The target is an S-adenosylmethionine-dependent methyltransferase from Pentapetalae.

Target sequence: MPQAYAMNGGNGPQSYAQNSSYQRGAVDVAKELIKEEIDKELDVKQLSSTSVHPFRIADFGCSTGPNTFVAMKAIREALEEKLRKEGLASEVPEFQVFFNDHISNDFNTLFASLPPERHYLAAGVPGDFHKVLLPKASLHFAHSSCTLNWLSDVPNEVTDNTSPAWNKGKIHHGGAKKELLEVYASQFAKDLESFLNARAHELVDGGLMALVIPTVPDAIRESQTTIVPEKEFEILGSCLMDLAKKGLVDELKVDMFNLPLYFPSLNEIKTLMKANEHLNVQRMEILSIPGKHEFSSNPCGIALHLRAVLEGLLEKQFGSDIMDELFELFTQKLAESSSLFNPENQDVVVLLKRKMRT

Starting minibinder sequence: MILIIVYEDYMTIELPDGEIYILRRGTPFWRAIKKLLDRLDAAGDDDEERERIIDQIFQAVMVVENLAYYNLLRMQQ

Structure prediction before any mutation:
Amino acid sequence: MPQAYAMNGGNGPQSYAQNSSYQRGAVDVAKELIKEEIDKELDVKQLSSTSVHPFRIADFGCSTGPNTFVAMKAIREALEEKLRKEGLASEVPEFQVFFNDHISNDFNTLFASLPPERHYLAAGVPGDFHKVLLPKASLHFAHSSCTLNWLSDVPNEVTDNTSPAWNKGKIHHGGAKKELLEVYASQFAKDLESFLNARAHELVDGGLMALVIPTVPDAIRESQTTIVPEKEFEILGSCLMDLAKKGLVDELKVDMFNLPLYFPSLNEIKTLMKANEHLNVQRMEILSIPGKHEFSSNPCGIALHLRAVLEGLLEKQFGSDIMDELFELFTQKLAESSSLFNPENQDVVVLLKRKMRT
Amino acid sequence: MILIIVYEDYMTIELPDGEIYILRRGTPFWRAIKKLLDRLDAAGDDDEERERIIDQIFQAVMVVENLAYYNLLRMQQ
Repeated sequence: MPQAYAMNGGNGPQSYAQNSSYQRGAVDVAKELIKEEIDKELDVKQLSSTSVHPFRIADFGCSTGPNTFVAMKAIREALEEKLRKEGLASEVPEFQVFFNDHISNDFNTLFASLPPERHYLAAGVPGDFHKVLLPKASLHFAHSSCTLNWLSDVPNEVTDNTSPAWNKGKIHHGGAKKELLEVYASQFAKDLESFLNARAHELVDGGLMALVIPTVPDAIRESQTTIVPEKEFEILGSCLMDLAKKGLVDELKVDMFNLPLYFPSLNEIKTLMKANEHLNVQRMEILSIPGKHEFSSNPCGIALHLRAVLEGLLEKQFGSDIMDELFELFTQKLAESSSLFNPENQDVVVLLKRKMRT
Repeated sequence: MILIIVYEDYMTIELPDGEIYILRRGTPFWRAIKKLLDRLDAAGDDDEERERIIDQIFQAVMVVENLAYYNLLRMQQ
């Protein structure tokens, strides 16, 4: 029999009541930017007359919800309202939403979570979004949020003991040589170019794309200061080395392990987006997330977050037996070191439009 | 008010704005919240312990909400 728990939280400065409105504010800003771009830029009459029905929306890197459902609802509602404004209300077509992620994604949880009154048909598209996943000129709107930081591959140089980029004893580029950062940046540039080209193939002429990307402020990248997530990865790596010294993990496996994550600078994003021949950058906005630093200073919360993000990768490399000890040690080291002296990442919303094909 | 319902293979968390999260049995968030709920059951009528545990549950729910909005989970392989 299911057990039910109803509860109310407190009202202190780190309470749910004080902090949930800030997170919603950031989400509301991103949704409003998307709605404004649809209202301003999408020619639904032309798209309706020259495109295959239904109207098609895709989320690339969708995970298991509910963020993907919030985003898809916002996009569908904005598209539907645009159709009604243009006099197409009696001819509103079906909406098709494609949910893409890696083949190992828990699509069962995703589809069990689908909103019951969602007003679209849903389909899963497991696959690598650096490649074409959908037919040419078949999408009206593409979306990807906070997932482009995952690299498609760890650069070979980081595990090559003859390379200046060899990352011995660390699991990420944070706190490491400039050459290592450059190797990660080069891989990100290749991945983003591949991603944008695949989306440009799939988008209809005049179709739109919205991307949310965690970035490093340019001044912080120039000074080579690590951001909070990079410092946290550095601390996690030191935990793995401590376990290796205790004989609980193989030190060689730590030396060979490198997190496939990169936080680009704002200038890197601008350069890479503007270089794409098929897409026009319509808008780029920095999101402000009030109260984020108070949430991110809680060692238990940080450890839970990183465990949720990284446990699969860590178990594949090190086995499941050490996970509890690893994250207990990580929590302890976080409490002792404080990441308050490291700057936070900035989330950037990028709005793009597919150029007309010649 | 948060409403958590624990089923055999998953739990649902309904937030005050009506959003619902599904956590599969055995995942890190499921395990963390289930442990806190078990402690809440074991606390009985100890009001101070219950309030402390409820605060911890709300903190964990904020982590779930933050991760869901920023969607940094993607690759496990």

All structures and binding outcomes described here are computed, and none is measured.

## Step 1: L3M

In the binder's first strand, L3 rests against target A6. What happens with the mutation L3M?

Prediction: The variant ranks about level with the starting design, which remains the parent sequence. Methionine also touches target A6, suggesting that either hydrophobic side chain can serve here.

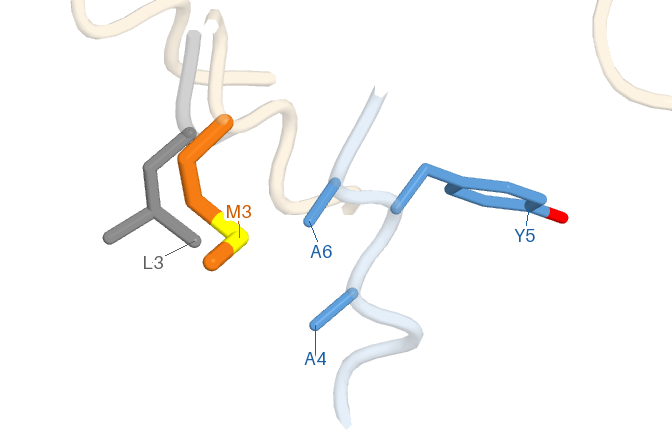
L3M, with the old side chain in gray, the new one in orange, and target A4, Y5 and A6 in blue. Only one of the repeated predictions is pictured each time, with dashes for its possible hydrogen bonds; the text goes by what most predictions agree on, which may be fewer bonds.

## Step 2: I4H/I54R

Binder I4, in the first strand, shares a backbone hydrogen bond with target Y5, while I54, in the binder's second helix, touches target M7. How does I4H/I54R fare?

Prediction: It is a far poorer predicted binder and is dropped. No reliable bound arrangement emerges, so new contacts cannot be read. Polar replacements may disrupt hydrophobic packing around the target's N-terminal strand, though neither mutation is tested alone.

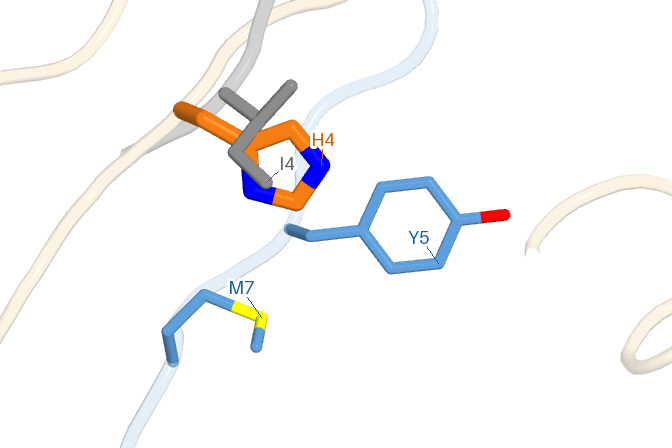
I4H beside target Y5 and M7.

## Step 3: F58I

From the binder's second helix, F58 reaches target M7, N8, G9 and Y16. Does F58I change the ranking?

Prediction: The ranking hardly moves, and the parent sequence stays. Isoleucine keeps only target G9, but binder M1 and L15 now meet target M7 and Y16, respectively, perhaps compensating for the missing ring.

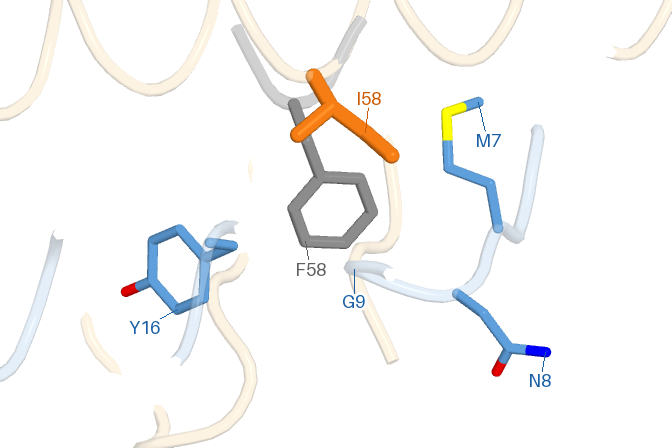
F58I with target M7, N8, G9 and Y16.

## Step 4: I4N/D41W

Binder I4 pairs with the backbone of target Y5, and D41, in the binder's first helix, touches and hydrogen-bonds to that same tyrosine. What does I4N/D41W do?

Prediction: It severely underperforms in silico and is set aside. No dependable complex is modelled. Asparagine may suit the strand poorly, or tryptophan may crowd target Y5; their effects cannot be separated.

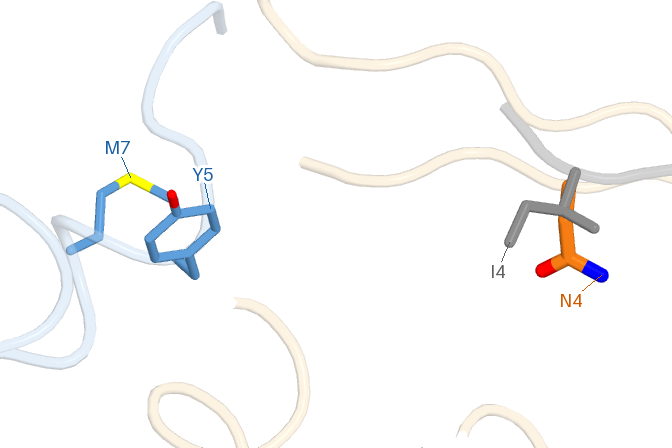
I4N near target Y5 and M7.

## Step 5: R24Y

Binder R24, in the third strand, lies against target T109. Where does R24Y rank?

Prediction: It ranks worse than the parent sequence, so arginine stays. Tyrosine retains target T109 and adds A112, while binder I22 loses touch with target S113. The contacts do not clearly explain the decline, although a flexible, charged side chain may suit this partly polar patch better.

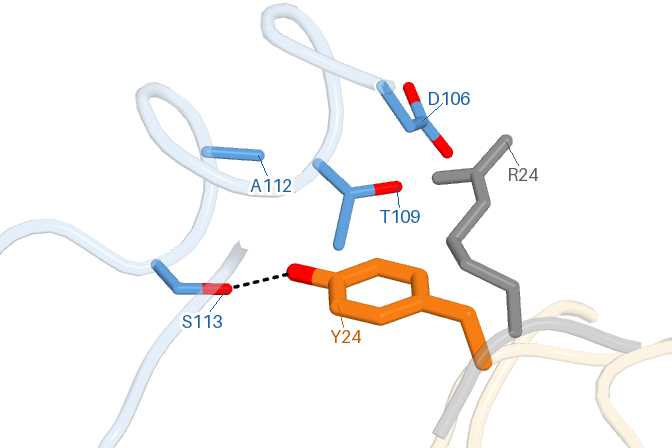
R24Y among target D106, T109, A112 and S113.

## Step 6: P28V/Q59L

In the binder's first helix, P28 touches target A308; in its second, Q59 hydrogen-bonds to target N298. How does P28V/Q59L compare?

Prediction: The pair outperforms the parent sequence in silico and is carried forward. Valine contacts target R307, A308 and E311, and leucine trades the hydrogen bond for contact with target F295, N298, C300 and G301. Broader nonpolar packing along this target helix probably helps, though either mutation could be responsible.

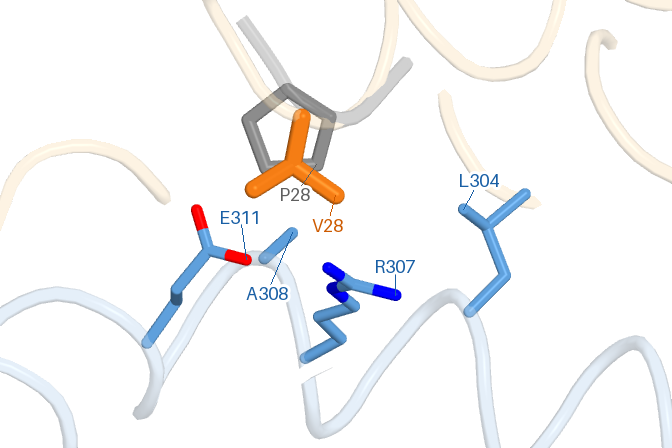
P28V with target L304, R307, A308 and E311.

## Step 7: L37Y/D41Y

Binder L37 and D41, both in the first helix, lean on target Y5, with D41 also supplying a hydrogen bond. What follows from L37Y/D41Y?

Prediction: It is predicted to diminish binding sharply and is not kept. Binder Y37 touches target Q3 and Y5 and hydrogen-bonds to the A4 backbone, but binder Y41 only grazes A4. The aspartate's hydrogen bond disappears, as does the contact between binder I54 and target M7. Two large rings may be too much beside the paired strands.

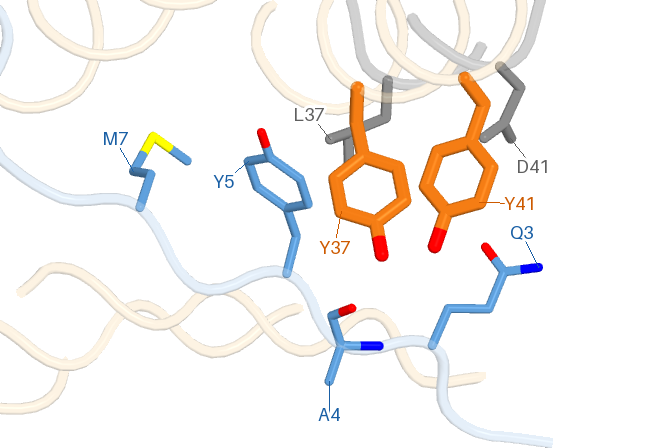
L37Y/D41Y alongside target Q3, A4, Y5 and M7.

## Step 8: I54R/R74E

Binder I54 meets target M7, and R74, in the binder's C-terminal loop, touches target S63. What is the effect of I54R/R74E?

Prediction: The result is a poorer predicted binder, leaving the parent sequence in place. Binder R54 still reaches target M7, but binder I2 stops packing there. The glutamate hydrogen-bonds to target S63 yet sits near negatively charged target D101. Charge repulsion, disturbed hydrophobic packing or both could account for the loss.

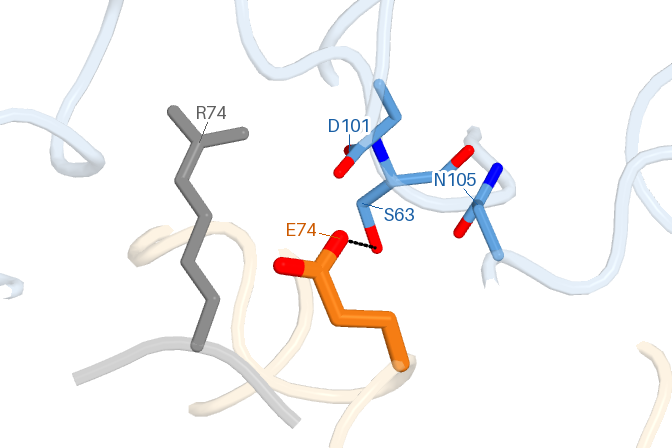
R74E near target S63, D101 and N105, with the old binder overlaid on the new pose.

## Step 9: N71G

Just past the binder's second helix, loop residue N71 contacts target H305. How does N71G perform?

Prediction: It roughly matches the parent sequence in silico and is not adopted. Glycine only brushes target N67 and C146, while binder R74 gains a hydrogen bond to target N67 and binder L73 meets target N149. The loop may rearrange enough to offset the lost side chain.

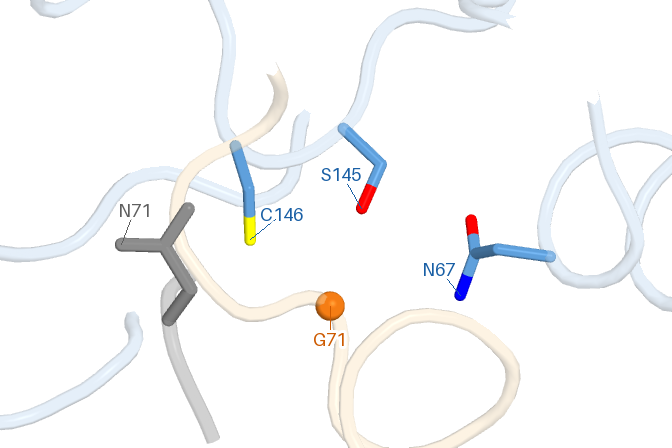
N71G with target N67, S145 and C146, the old binder superimposed on the new pose.

## Step 10: R74G/Q76N

In the same binder loop, R74 lies against target S63, whereas Q76 has no consistent partner. Does R74G/Q76N alter predicted binding?

Prediction: There is little change, and the parent sequence stands. Glycine makes only glancing contact with target S63 and D101. Asparagine meets target W150, and binder M75 gains target D101, H102 and F129. Gains and losses may cancel, or these loop contacts may contribute little.

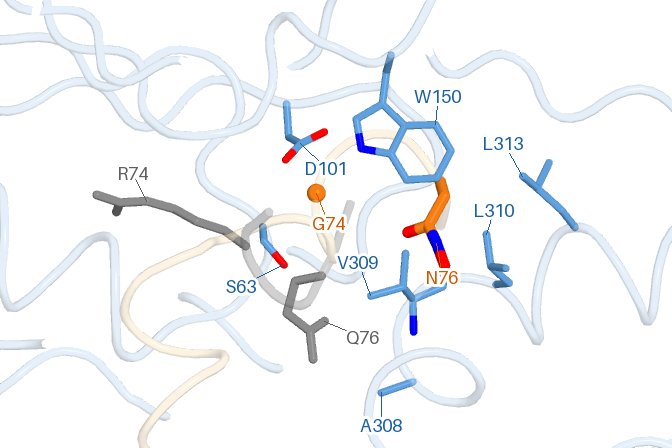
R74G/Q76N with target residues including S63, D101 and W150, the old binder placed on the new pose.

## Step 11: I2F/Y69H

In the binder's first strand, I2 touches target M7 and shares a backbone hydrogen bond with it. Y69, in the binder's second helix, skims target Q23. Where does I2F/Y69H land?

Prediction: It ranks about the same and is not retained. The binder shifts, with phenylalanine keeping the backbone bond while facing target G9 and Y16, and histidine meeting target V27 and V70. The preserved strand pairing may help explain the tolerance.

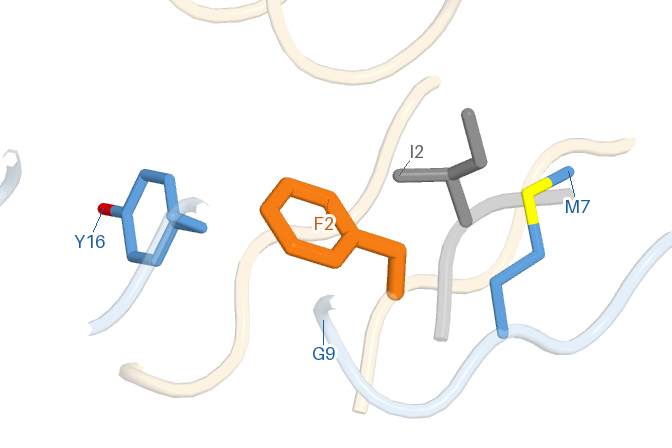
I2F beside target M7, G9 and Y16.

## Step 12: F58I

In the parent sequence carrying P28V/Q59L, binder F58 still spans target M7, N8, G9 and Y16. What does F58I do in this background?

Prediction: Predicted binding is again essentially unchanged, so phenylalanine stays. Isoleucine touches target G9 and Y16, and binder E65 also settles against that tyrosine. Both tests suggest that an aromatic ring is optional here.

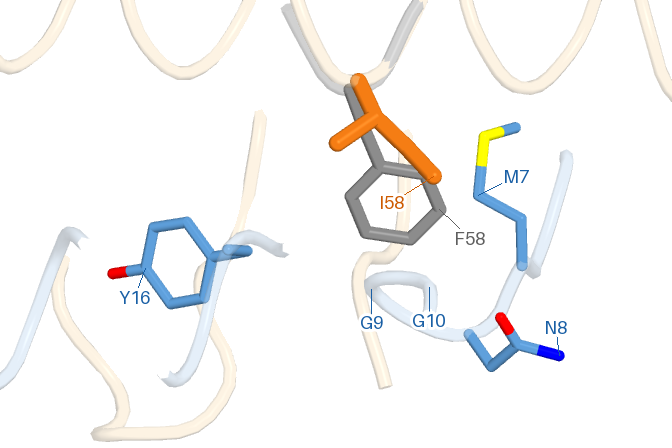
F58I among target M7, N8, G9, G10 and Y16.

## Step 13: Q77M

Q77, at the binder's C-terminus, makes no lasting contact with the target. How does Q77M compare?

Prediction: It is a comparable predicted binder, and the parent sequence is kept. Methionine reaches target H102 and binder N71 gains a hydrogen bond to target S145, while binder L67 leaves target H305. A contact from a presumably mobile chain end may be worth little.

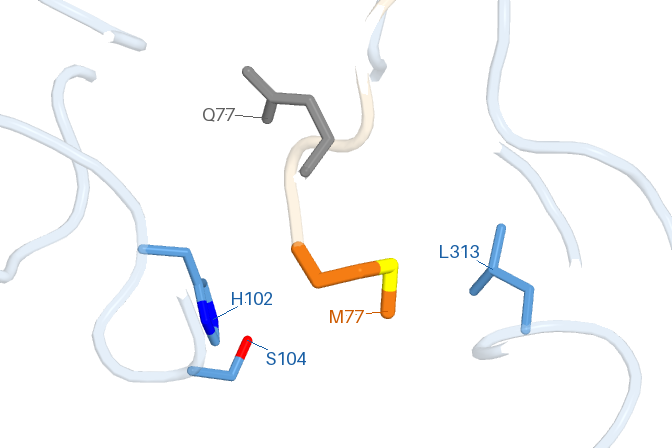
Q77M near target H102, S104 and L313, with the old binder overlaid on the new pose.

## Step 14: I2V/F29L

Binder I2 both touches target M7 and pairs with its backbone, while F29, in the binder's first helix, rests on target L304 and A308. What comes of I2V/F29L?

Prediction: The combination ranks better and becomes the parent sequence. Valine keeps the backbone bond without the side-chain packing, and leucine retains both of phenylalanine's partners. Elsewhere, binder N66 gains a hydrogen bond to target H305, and binder E65 exchanges a salt bridge with target R24 for contact with target Y16. Smaller hydrophobic side chains may let the binder seat better, but neither mutation can be credited alone.

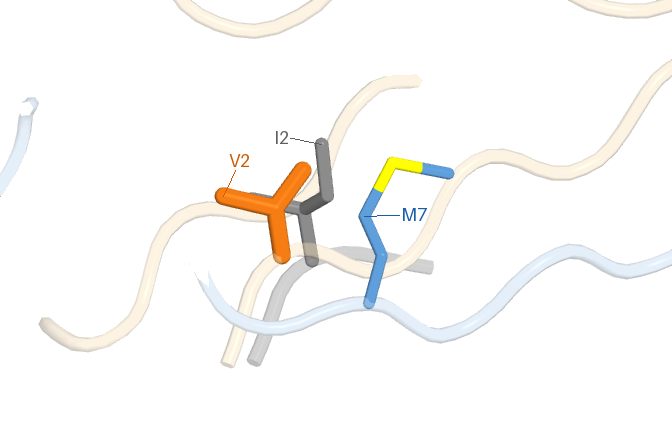
I2V next to target M7.

## Step 15: R74G

Binder loop residue R74 now forms a salt bridge with target D101, a hydrogen bond to target T147 and a backbone hydrogen bond to target S63. How does R74G fare alone?

Prediction: It is predicted to boost binding and is kept. Glycine preserves only the backbone bond, while binder Y70 gains a hydrogen bond to target N345 and binder N71 gains one to the backbone of target G61. Added flexibility may let these neighbors fit better. Since R74G/Q76N is neutral in step 10, the benefit seems to depend on the surrounding sequence.

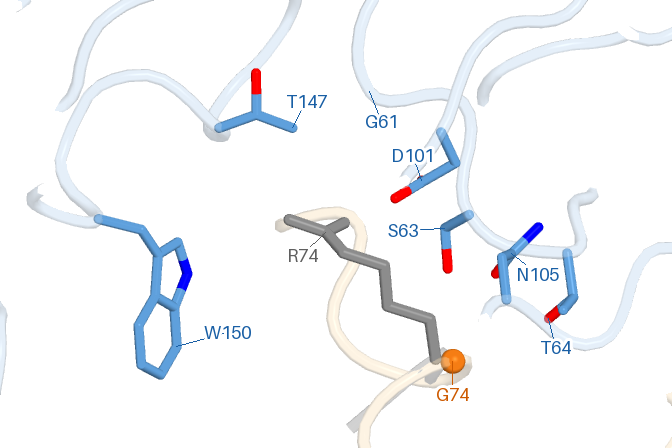
R74G with target residues including G61, S63, D101 and T147.

## What the predictions favor

The best design overall carries I2V/P28V/F29L/Q59L/R74G and ranks far better than the start, with a confidently modelled interface.

Final sequence: MVLIIVYEDYMTIELPDGEIYILRRGTVLWRAIKKLLDRLDAAGDDDEERERIIDQIFLAVMVVENLAYYNLLGMQQ

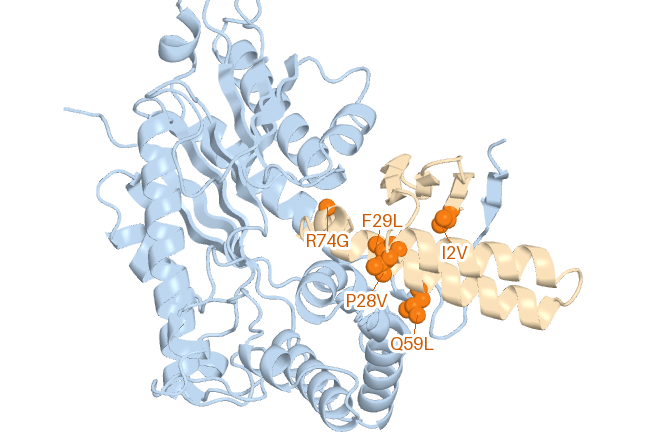
The whole final complex, with the target in pale blue, the binder in pale orange and side chains that differ from the start as orange spheres.

The predictions favor a binder strand whose positions 2, 4 and 6 pair with the backbone of target M7, Y5 and Q3. Hydrophobic binder residues I4, L37 and I54 surround this pairing, and binder D41 adds hydrogen bonds. Every double mutation that makes I4 or I54 polar, or puts a large ring at binder 37 or 41, ranks worse, so such changes look best avoided. Binder positions 2, 3 and 58 tolerate the other hydrophobic residues tried.

Along the target surface from F295 to E311, the favored side chains are aliphatic: binder V28, L29 and L59, beside the unchanged V63 and L67. At binder position 24, arginine is preferred to tyrosine.

In the binder's C-terminal loop, the predictions favor glycine at 74 in the final background and give tentative reason to avoid a negative charge near target D101. Extra contacts at binder positions 76 and 77 bring no evident gain in predicted binding.